Designing a minibinder against giant hemoglobin subunit A2

The target is major globin subunit A2 of the extracellular giant hemoglobin of Sedentaria, a group of annelid worms.

Target sequence: MKSLIVFACLVAYAAADCTSLNRLLVKRQWAEAYGEGTNRELLGNRIWEDLFANMPDARGLFSRVNGNDIDSSEFQAHSLRVLGGLDMCVASLDDVPVLNALLARLNSQHDSRGIPAAGYPAFVASAISAVRATVGARSFDNDAWNSCMNQIVSGISG

Starting binder sequence: MTFKELLKGIEEAEEEWLAGLYRILAEFKAAAGKNWPKYEKMFDEAEDEFDRKFDALIRKYNNQ

Predicted complex (target, then binder):
């Protein structure tokens, strides 16, 4: 019986990794959603609308950037900074020392603001949903995105 | 300034900002992830510059 448990743990461990193939899929689909045309504001708006629909209390965490009005100039600047930060993390998925430094900076920036632990997974879930809506569910690879975004969430959370 | 001109200005500021970030990132990768305080400061300065340009565009649009 122990061999079945060990095998299942090894399979689950391997499936949890952000593998080289998963990194390529994430980079490809992120580039489609983020880097094509002038639709970055639209991608950001999809993320925030999904986040605030699923976690309404999170809106209060964005009062300094006018979270009550995501179409405002203050919030749109915030949205673009967040997307740029994600873009750098995605670009560094294959360079662990660099990725870890970027994630530690993001953690330091958010830790001082009292963001609840559930906020980071919720944001990532909304980002995944927004990319899927942008590139189309047929093309979207849920396993690749979940595995690589879990790496990012773990690094931001600490 | 028209809304279309505002949007174009924001896109240009964002592209300039991202280009700067990726230059800093390339240098940090070439340093094998070492000397983080130097690169952290460079990232912070690039973000502050973007914020200033973005704010200036919004003020110009709102005060026309």
């Amino acid at each position: 019986m122990k061999s079945l448990i060990v095998f299942a743990c090894l399979v689950a461990y391997a499936a949890a990794d952000c593998t080289s193939l998963n990194r390529l899929l994430v980079k490809r689909q992120w580039a489609e959603a983020y880097g094509e045309g002038t639709n970055r504001e639209l991608l950001g708006n999809r993320i925030w609308e999904d986040l605030f629909a699923n976690m309404p209390d999170a809106r209060g965490l964005f009062s300094r950037v006018n979270g009550n009005d995501i179409d405002s100039s203050e919030f749109q600047a915030h949205s673009l900074r967040v997307l740029g930060g994600l873009d750098m993390c995605v670009a560094s998925l294959d360079d662990v020392p660099v990725l870890n430094a970027l994630l530690a900076r993001l953690n330091s920036q958010h830790d001082s603001r009292g963001i609840p632990a559930a906020g980071y997974p919720a944001f990532v879930a909304s980002a995944i949903s927004a990319v899927r809506a942008t590139v189309g569910a047929r093309s979207f690879d849920n396993d690749a995105w979940n595995s690589c975004m879990n790496q990012i969430v773990s690094g931001i959370s600490g | 300034m028209t809304f279309k001109e505002l949007l174009k200005g924001i896109e240009e500021a964002e592209e300039e900002w991202l280009a700067g970030l990726y230059r800093i990132l390339a240098e940090f990768k070439a340093a094998a992830g070492k000397n983080w305080p130097k690169y952290e400061k460079m990232f912070d300065e690039a973000e502050d510059e973007f914020d200033r340009k973005f704010d200036a565009l919004i003020r110009k649009y709102n005060n026309q």

The target site is mostly helical. It combines nonpolar side chains (Leu80, Met88, Val98, Leu102) and small residues (Ser73, Ala77, Gly84) with positive charges (Arg40, Arg81, Arg105) and negative ones (Glu41, Glu74, Asp87).

The binder has 64 residues, with two helices joined by a loop. Each mutant is made from, and compared with, the current lead, meaning the best design so far. At first this is the starting design, which cannot be placed reliably on the target. Every structure, and every gain, loss or lack of effect, is computed rather than measured.

What does F43V+D44N, in the binder's second helix, do to predicted binding?

Result: It is reduced. The changes shrink an aromatic side chain and remove a negative charge. Neither design has a dependable placement, so contacts cannot explain the loss, and the two effects cannot be separated.

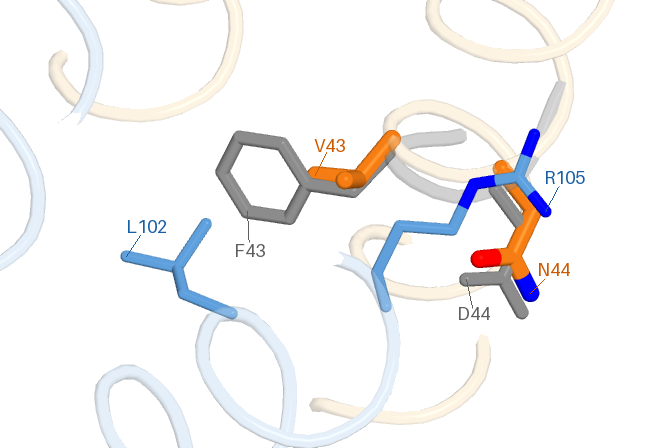
F43V+D44N near target Leu102 and Arg105, with the old binder laid onto the new pose, old side chains in gray, new ones in orange and target residues in blue. Throughout, dashed lines are the polar contacts of just the one model drawn; only those that persist from model to model count as bonds in the text.

How does the binder fare with L18F in its first helix?

Result: The mutant is predicted to bind more weakly. Phenylalanine keeps the position hydrophobic but adds a rigid ring. Shape may therefore matter here, although the model is too uncertain to show a clash.

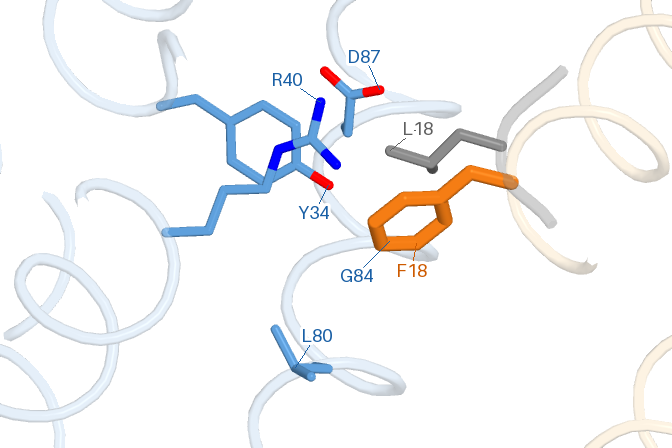
L18F with target Tyr34, Arg40, Leu80, Gly84 and Asp87.

What follows when K29D reverses a charge late in the first helix?

Result: A weaker binder is expected. A long, positive side chain becomes a short, negative one that generally suits helices less well. No trustworthy contacts are available for either.

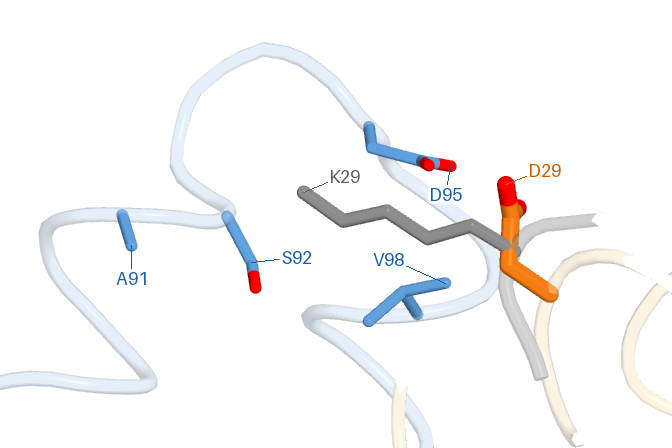
K29D with target Ala91, Ser92, Asp95 and Val98.

How does a small hydrophobic residue at the same position, K29V, compare with the current lead?

Result: Predicted binding is reduced here too, and the placement stays uncertain. Valine is neutral, so an added negative charge cannot be the common cause of the two losses.

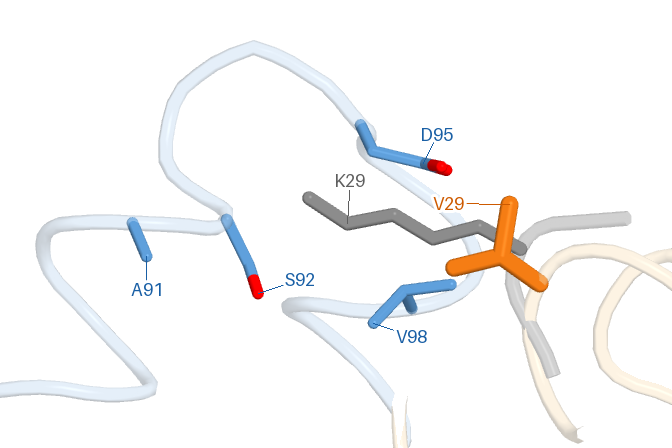
K29V with target Ala91, Ser92, Asp95 and Val98.

What is the effect of E14A+Y22R, both in the first helix?

Result: Predicted binding is about the same, and neither change is kept. This mutant does settle into a defined position, with binder Ala14 against target Leu80 and binder Arg22 in a salt bridge with target Asp87. Plausible contacts thus need not mean a gain. The changes could each be neutral or could offset one another.

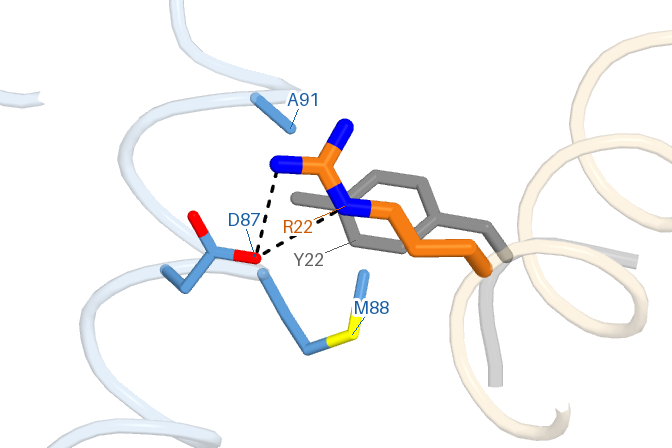
Y22R with target Asp87, Met88 and Ala91.

What happens with F43G in the second helix?

Result: The mutant is expected to be a weaker binder. Its contacts are unresolved, but glycine, like the earlier valine, removes a large hydrophobic ring and favors helices less. Either effect could contribute.

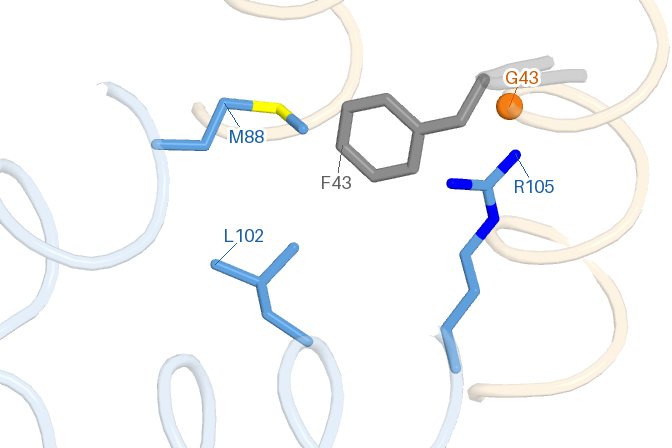
F43G with target Met88, Leu102 and Arg105.

Does E11R, a charge reversal in the first helix, alter the prediction?

Result: Predicted binding is essentially unchanged, and the current lead keeps Glu11. Neither version docks convincingly, so no target partner can be assigned to either charge.

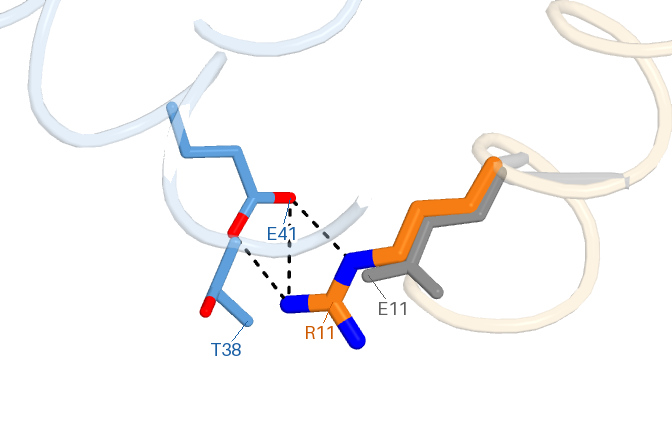
E11R near target Thr38 and Glu41, with the old binder laid onto the new pose.

How does K29L fare in the first helix?

Result: This mutant is predicted to bind more weakly, again without a reliable placement. Leucine suits helices well, so poor helix formation cannot account for all three losses at this position. Lysine's reach or positive charge may be what the replacements lack.

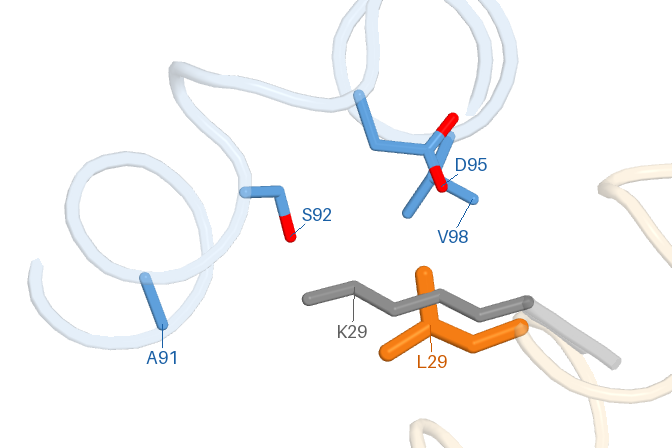
K29L with target Ala91, Ser92, Asp95 and Val98.

What does G33W do in the loop between the binder's helices?

Result: Predicted binding is reduced. Glycine permits backbone angles that are difficult for other residues, so tryptophan may strain the turn. That is an inference from general chemistry, with no firm contacts to support it.

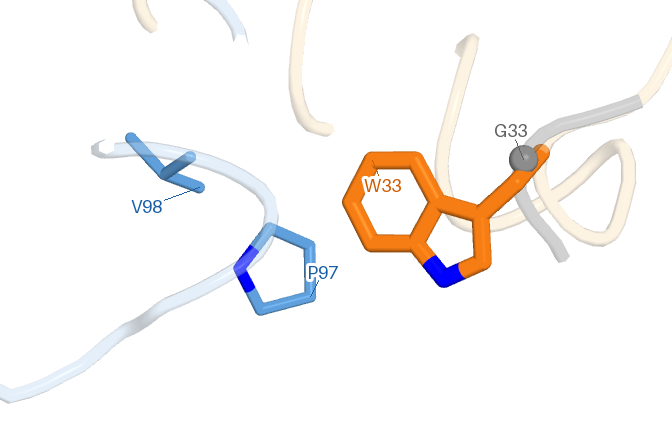
G33W near target Pro97 and Val98, with the old binder laid onto the new pose.

And what of A32Y, at the neighboring loop position?

Result: Predicted binding stays much the same, and the change is not carried forward. This position seems to tolerate a large ring, though how the binder meets the target remains unclear.

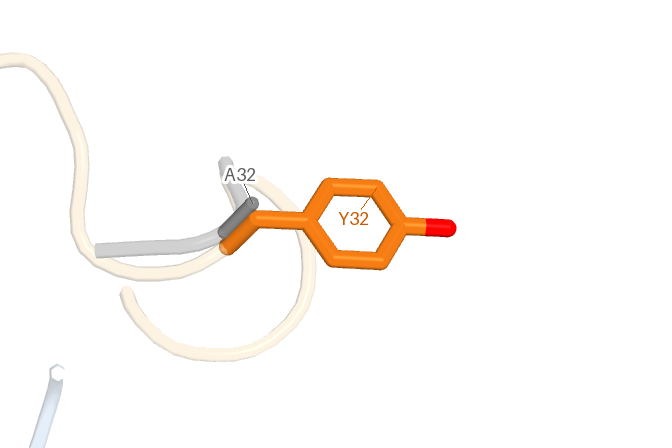
A32Y, with no target residue close enough to be drawn.

What comes of combining two first-helix changes as E11R+E14A?

Result: The mutant is expected to be a weaker binder. Two negative charges leave one face of the helix and a positive one arrives, but there is no settled interface to explain the loss. Since E11R alone is neutral, adding E14A appears unfavorable in this particular background.

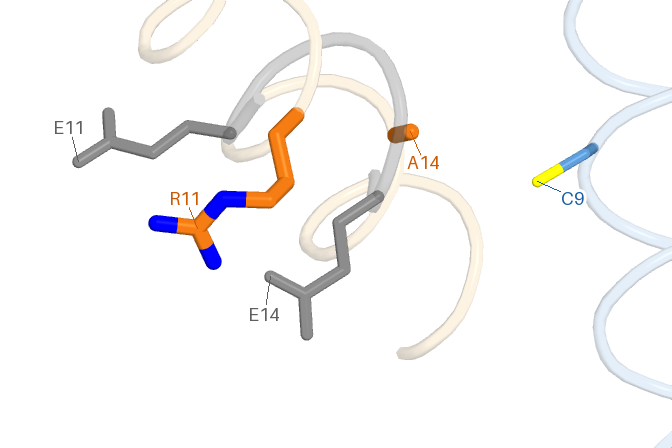
E11R+E14A near target Cys9, with the old binder laid onto the new pose.

How does D44E+E47I, in the second helix, affect the design?

Result: It is predicted to bind more weakly. One acidic side chain grows longer and another becomes hydrophobic. Moving or removing negative charge could matter at a site with several arginines, but the contacts are uncertain and neither change is isolated.

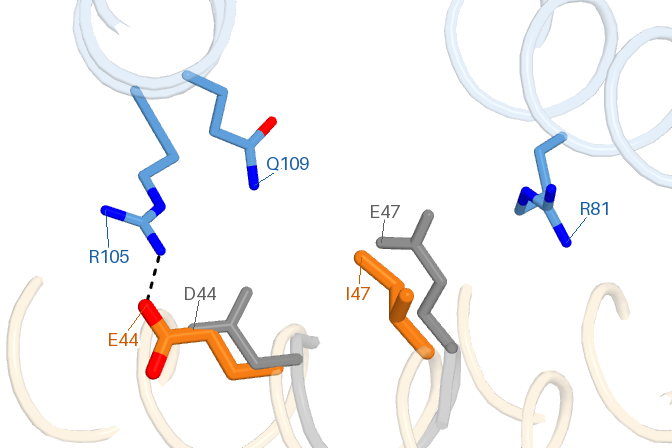
D44E+E47I with target Arg81, Arg105 and Gln109.

What happens when E47D shortens an acidic side chain in the second helix?

Result: Predicted binding is improved, and this mutant becomes the current lead. The binder now takes a well-defined position, in which its Asp47 rests against target Arg81 and forms a salt bridge with target Arg105. The charge is the same as before, so the benefit probably lies in geometry, with the shorter side chain holding its carboxylate at a more suitable distance from the arginines.

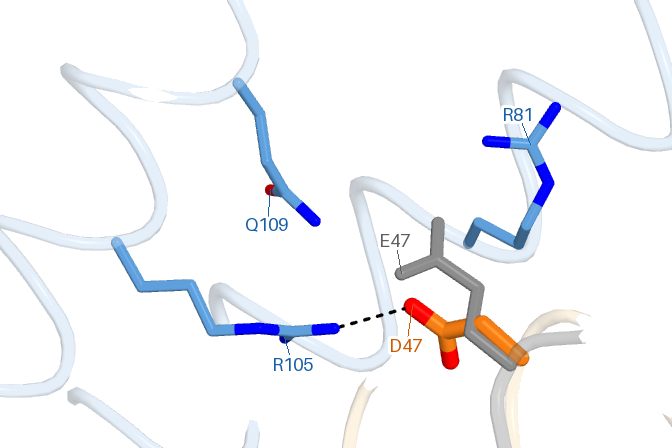
E47D with target Arg81, Arg105 and Gln109.

With Asp47 in place, what does F50V do one turn farther along the helix?

Result: The mutant is predicted to bind far more weakly. Binder Phe50 lies against target Leu80 and Arg81, whereas with valine the binder can no longer be placed reliably. The ring probably covers the leucine and the nonpolar stem of the arginine in a way that the short valine cannot.

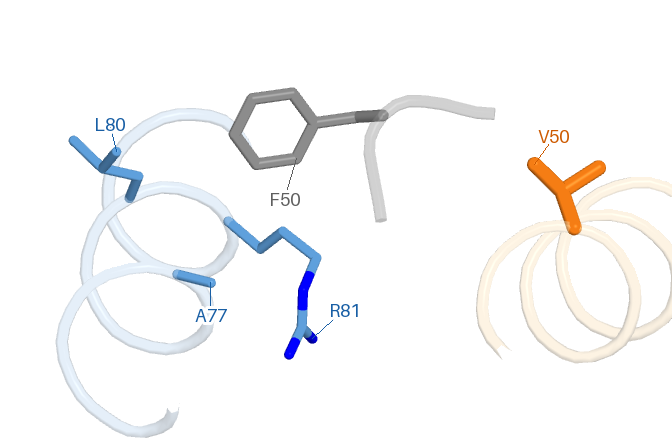
F50V near target Ala77, Leu80 and Arg81, with the mutant laid onto the earlier design's pose.

How does the current lead respond to E14W in the first helix?

Result: Predicted binding is reduced. Binder Glu14 forms a salt bridge with target Arg40 and touches Leu80. Trp14 gives up that bridge, lies against target Tyr34, Arg40 and Leu80, and hydrogen bonds to the Leu80 backbone.

Elsewhere, binder Asp47 gains a salt bridge with target Arg81 and binder Phe54 meets target Glu74, but binder Glu11 comes close to the like-charged target Glu41. Binder Trp17 and Asp51 also lose their packing against target Leu80 and Arg81, respectively. The bulky ring may shift the interface at a cost that its new contacts do not repay.

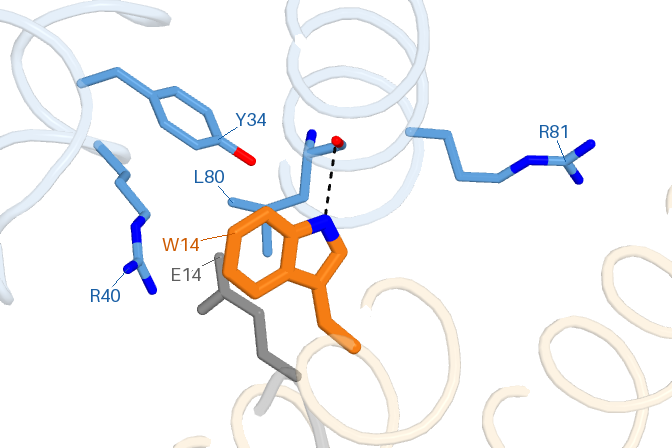
E14W with target Tyr34, Arg40, Leu80 and Arg81.

What does E14A do as a single change to the current lead?

Result: The mutant is expected to be a far stronger binder, and it becomes the current lead, carrying E14A+E47D. Binder Ala14 keeps the contact with target Leu80 and loses the salt bridge to Arg40, while binder Leu6, Leu7 and Ile10 all come to rest against target Ser73.

Binder Trp17 and Asp51 lose the same packing as with E14W, so those losses do not explain the opposite outcomes. A small, helix-favoring residue plausibly lets the first helix lie closer to the target than glutamate or tryptophan allows. The earlier mutants containing E14A show no gain, but both lack Asp47 and carry another change.

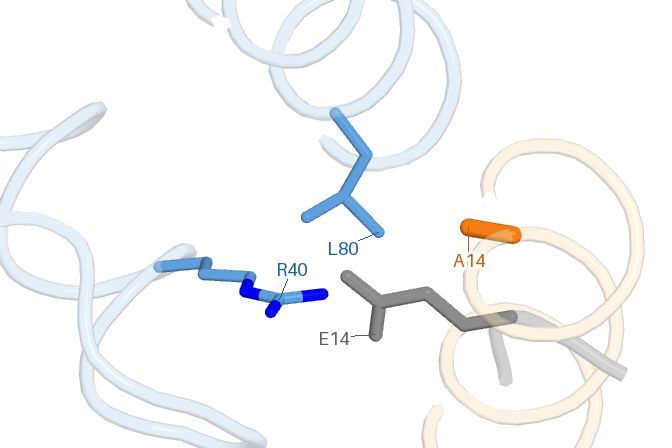
E14A with target Arg40 and Leu80.

What is the effect of E11R now that Ala14 and Asp47 are present?

Result: Predicted binding is greatly reduced. In the current lead, binder Glu11 touches target Gly37 and Glu41 and hydrogen bonds to the backbone of Thr38. Arginine might seem a natural way to relieve the repulsion from Glu41, yet the mutant has no dependable placement. The contacts do not explain so large a loss.

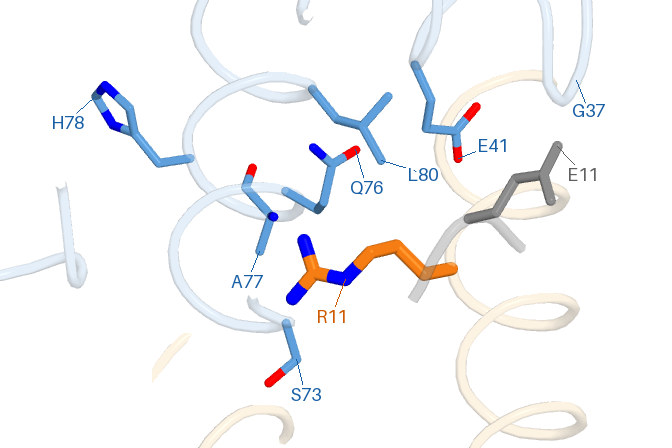
E11R near target Gly37, Glu41, Gln76 and Leu80, with the mutant laid onto the earlier design's pose.

How does E11R+E40L, with a change in each helix, compare with the current lead?

Result: The mutant is predicted to bind more tightly, and both changes are kept. Binder Arg11 loses glutamate's backbone hydrogen bond but lies against target Gly37, Thr38 and Glu41, replacing the like-charge pairing with a salt bridge to Glu41. Binder Leu40 sits against target Arg105, which Glu40 only grazes.

This mutant differs from the preceding one only by E40L, so that change makes the difference when Arg11 is present. Leucine against the arginine's nonpolar stem may steady the binder enough for the new salt bridge to form. E40L is not tried alone, so whether Arg11 adds anything remains open.

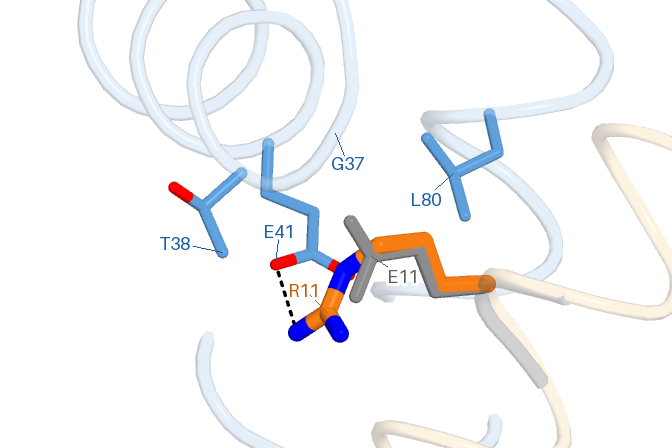
E11R with target Gly37, Thr38, Glu41 and Leu80.

The best design overall carries E11R+E14A+E40L+E47D. It has a confidently modelled interface and is predicted to bind far more tightly than the starting design.

Final binder sequence: MTFKELLKGIREAAEEWLAGLYRILAEFKAAAGKNWPKYLKMFDEADDEFDRKFDALIRKYNNQ

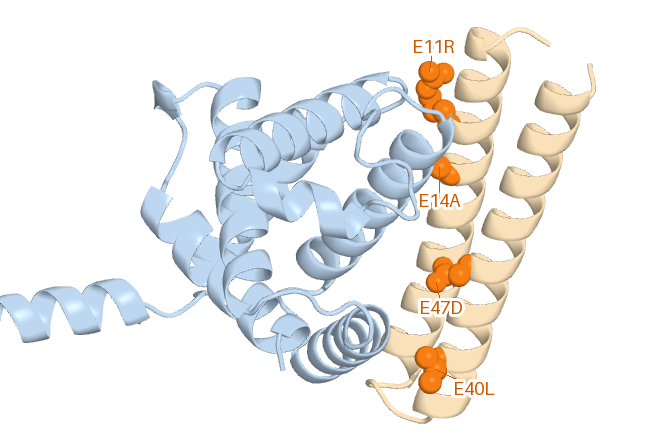
The whole final complex, with the target in pale blue, the binder in pale orange and the side chains that differ from the start as orange spheres.

Against this target, the predictions favor a long, mostly hydrophobic face on the first helix. Binder Leu6, Leu7 and Ile10 cover target Ser73, and a small residue at binder position 14 fits against target Leu80. Binder Trp17 and Leu18 lie over target Gly84, while binder Leu18, Leu21, Tyr22 and Leu25 surround target Met88. Polar groups complete this face: binder Tyr22 hydrogen bonds to target Asp87, and binder Lys29 to the backbone of target Ala91.

On the second helix, the predictions favor meeting target Arg81 and Arg105 with both charge and nonpolar packing. The short binder Asp47 bridges both arginines in the final model, flanked by Asp44 pairing with Arg105 and Asp51 with Arg81. Binder Phe50 lies against target Arg81, and binder Trp36, Leu40 and Phe43 against target Arg105.

The predictions argue against shrinking binder Phe43 or Phe50, replacing Lys29 with an acidic or aliphatic residue, or placing large rings at positions 14, 18 and 33. Of these, only the changes at positions 14 and 50 are judged against a well-defined interface. Arginine at binder position 11, opposite target Glu41, is favored only alongside Leu40, so an attractive charge pair is best judged together with the packing that may hold it in place.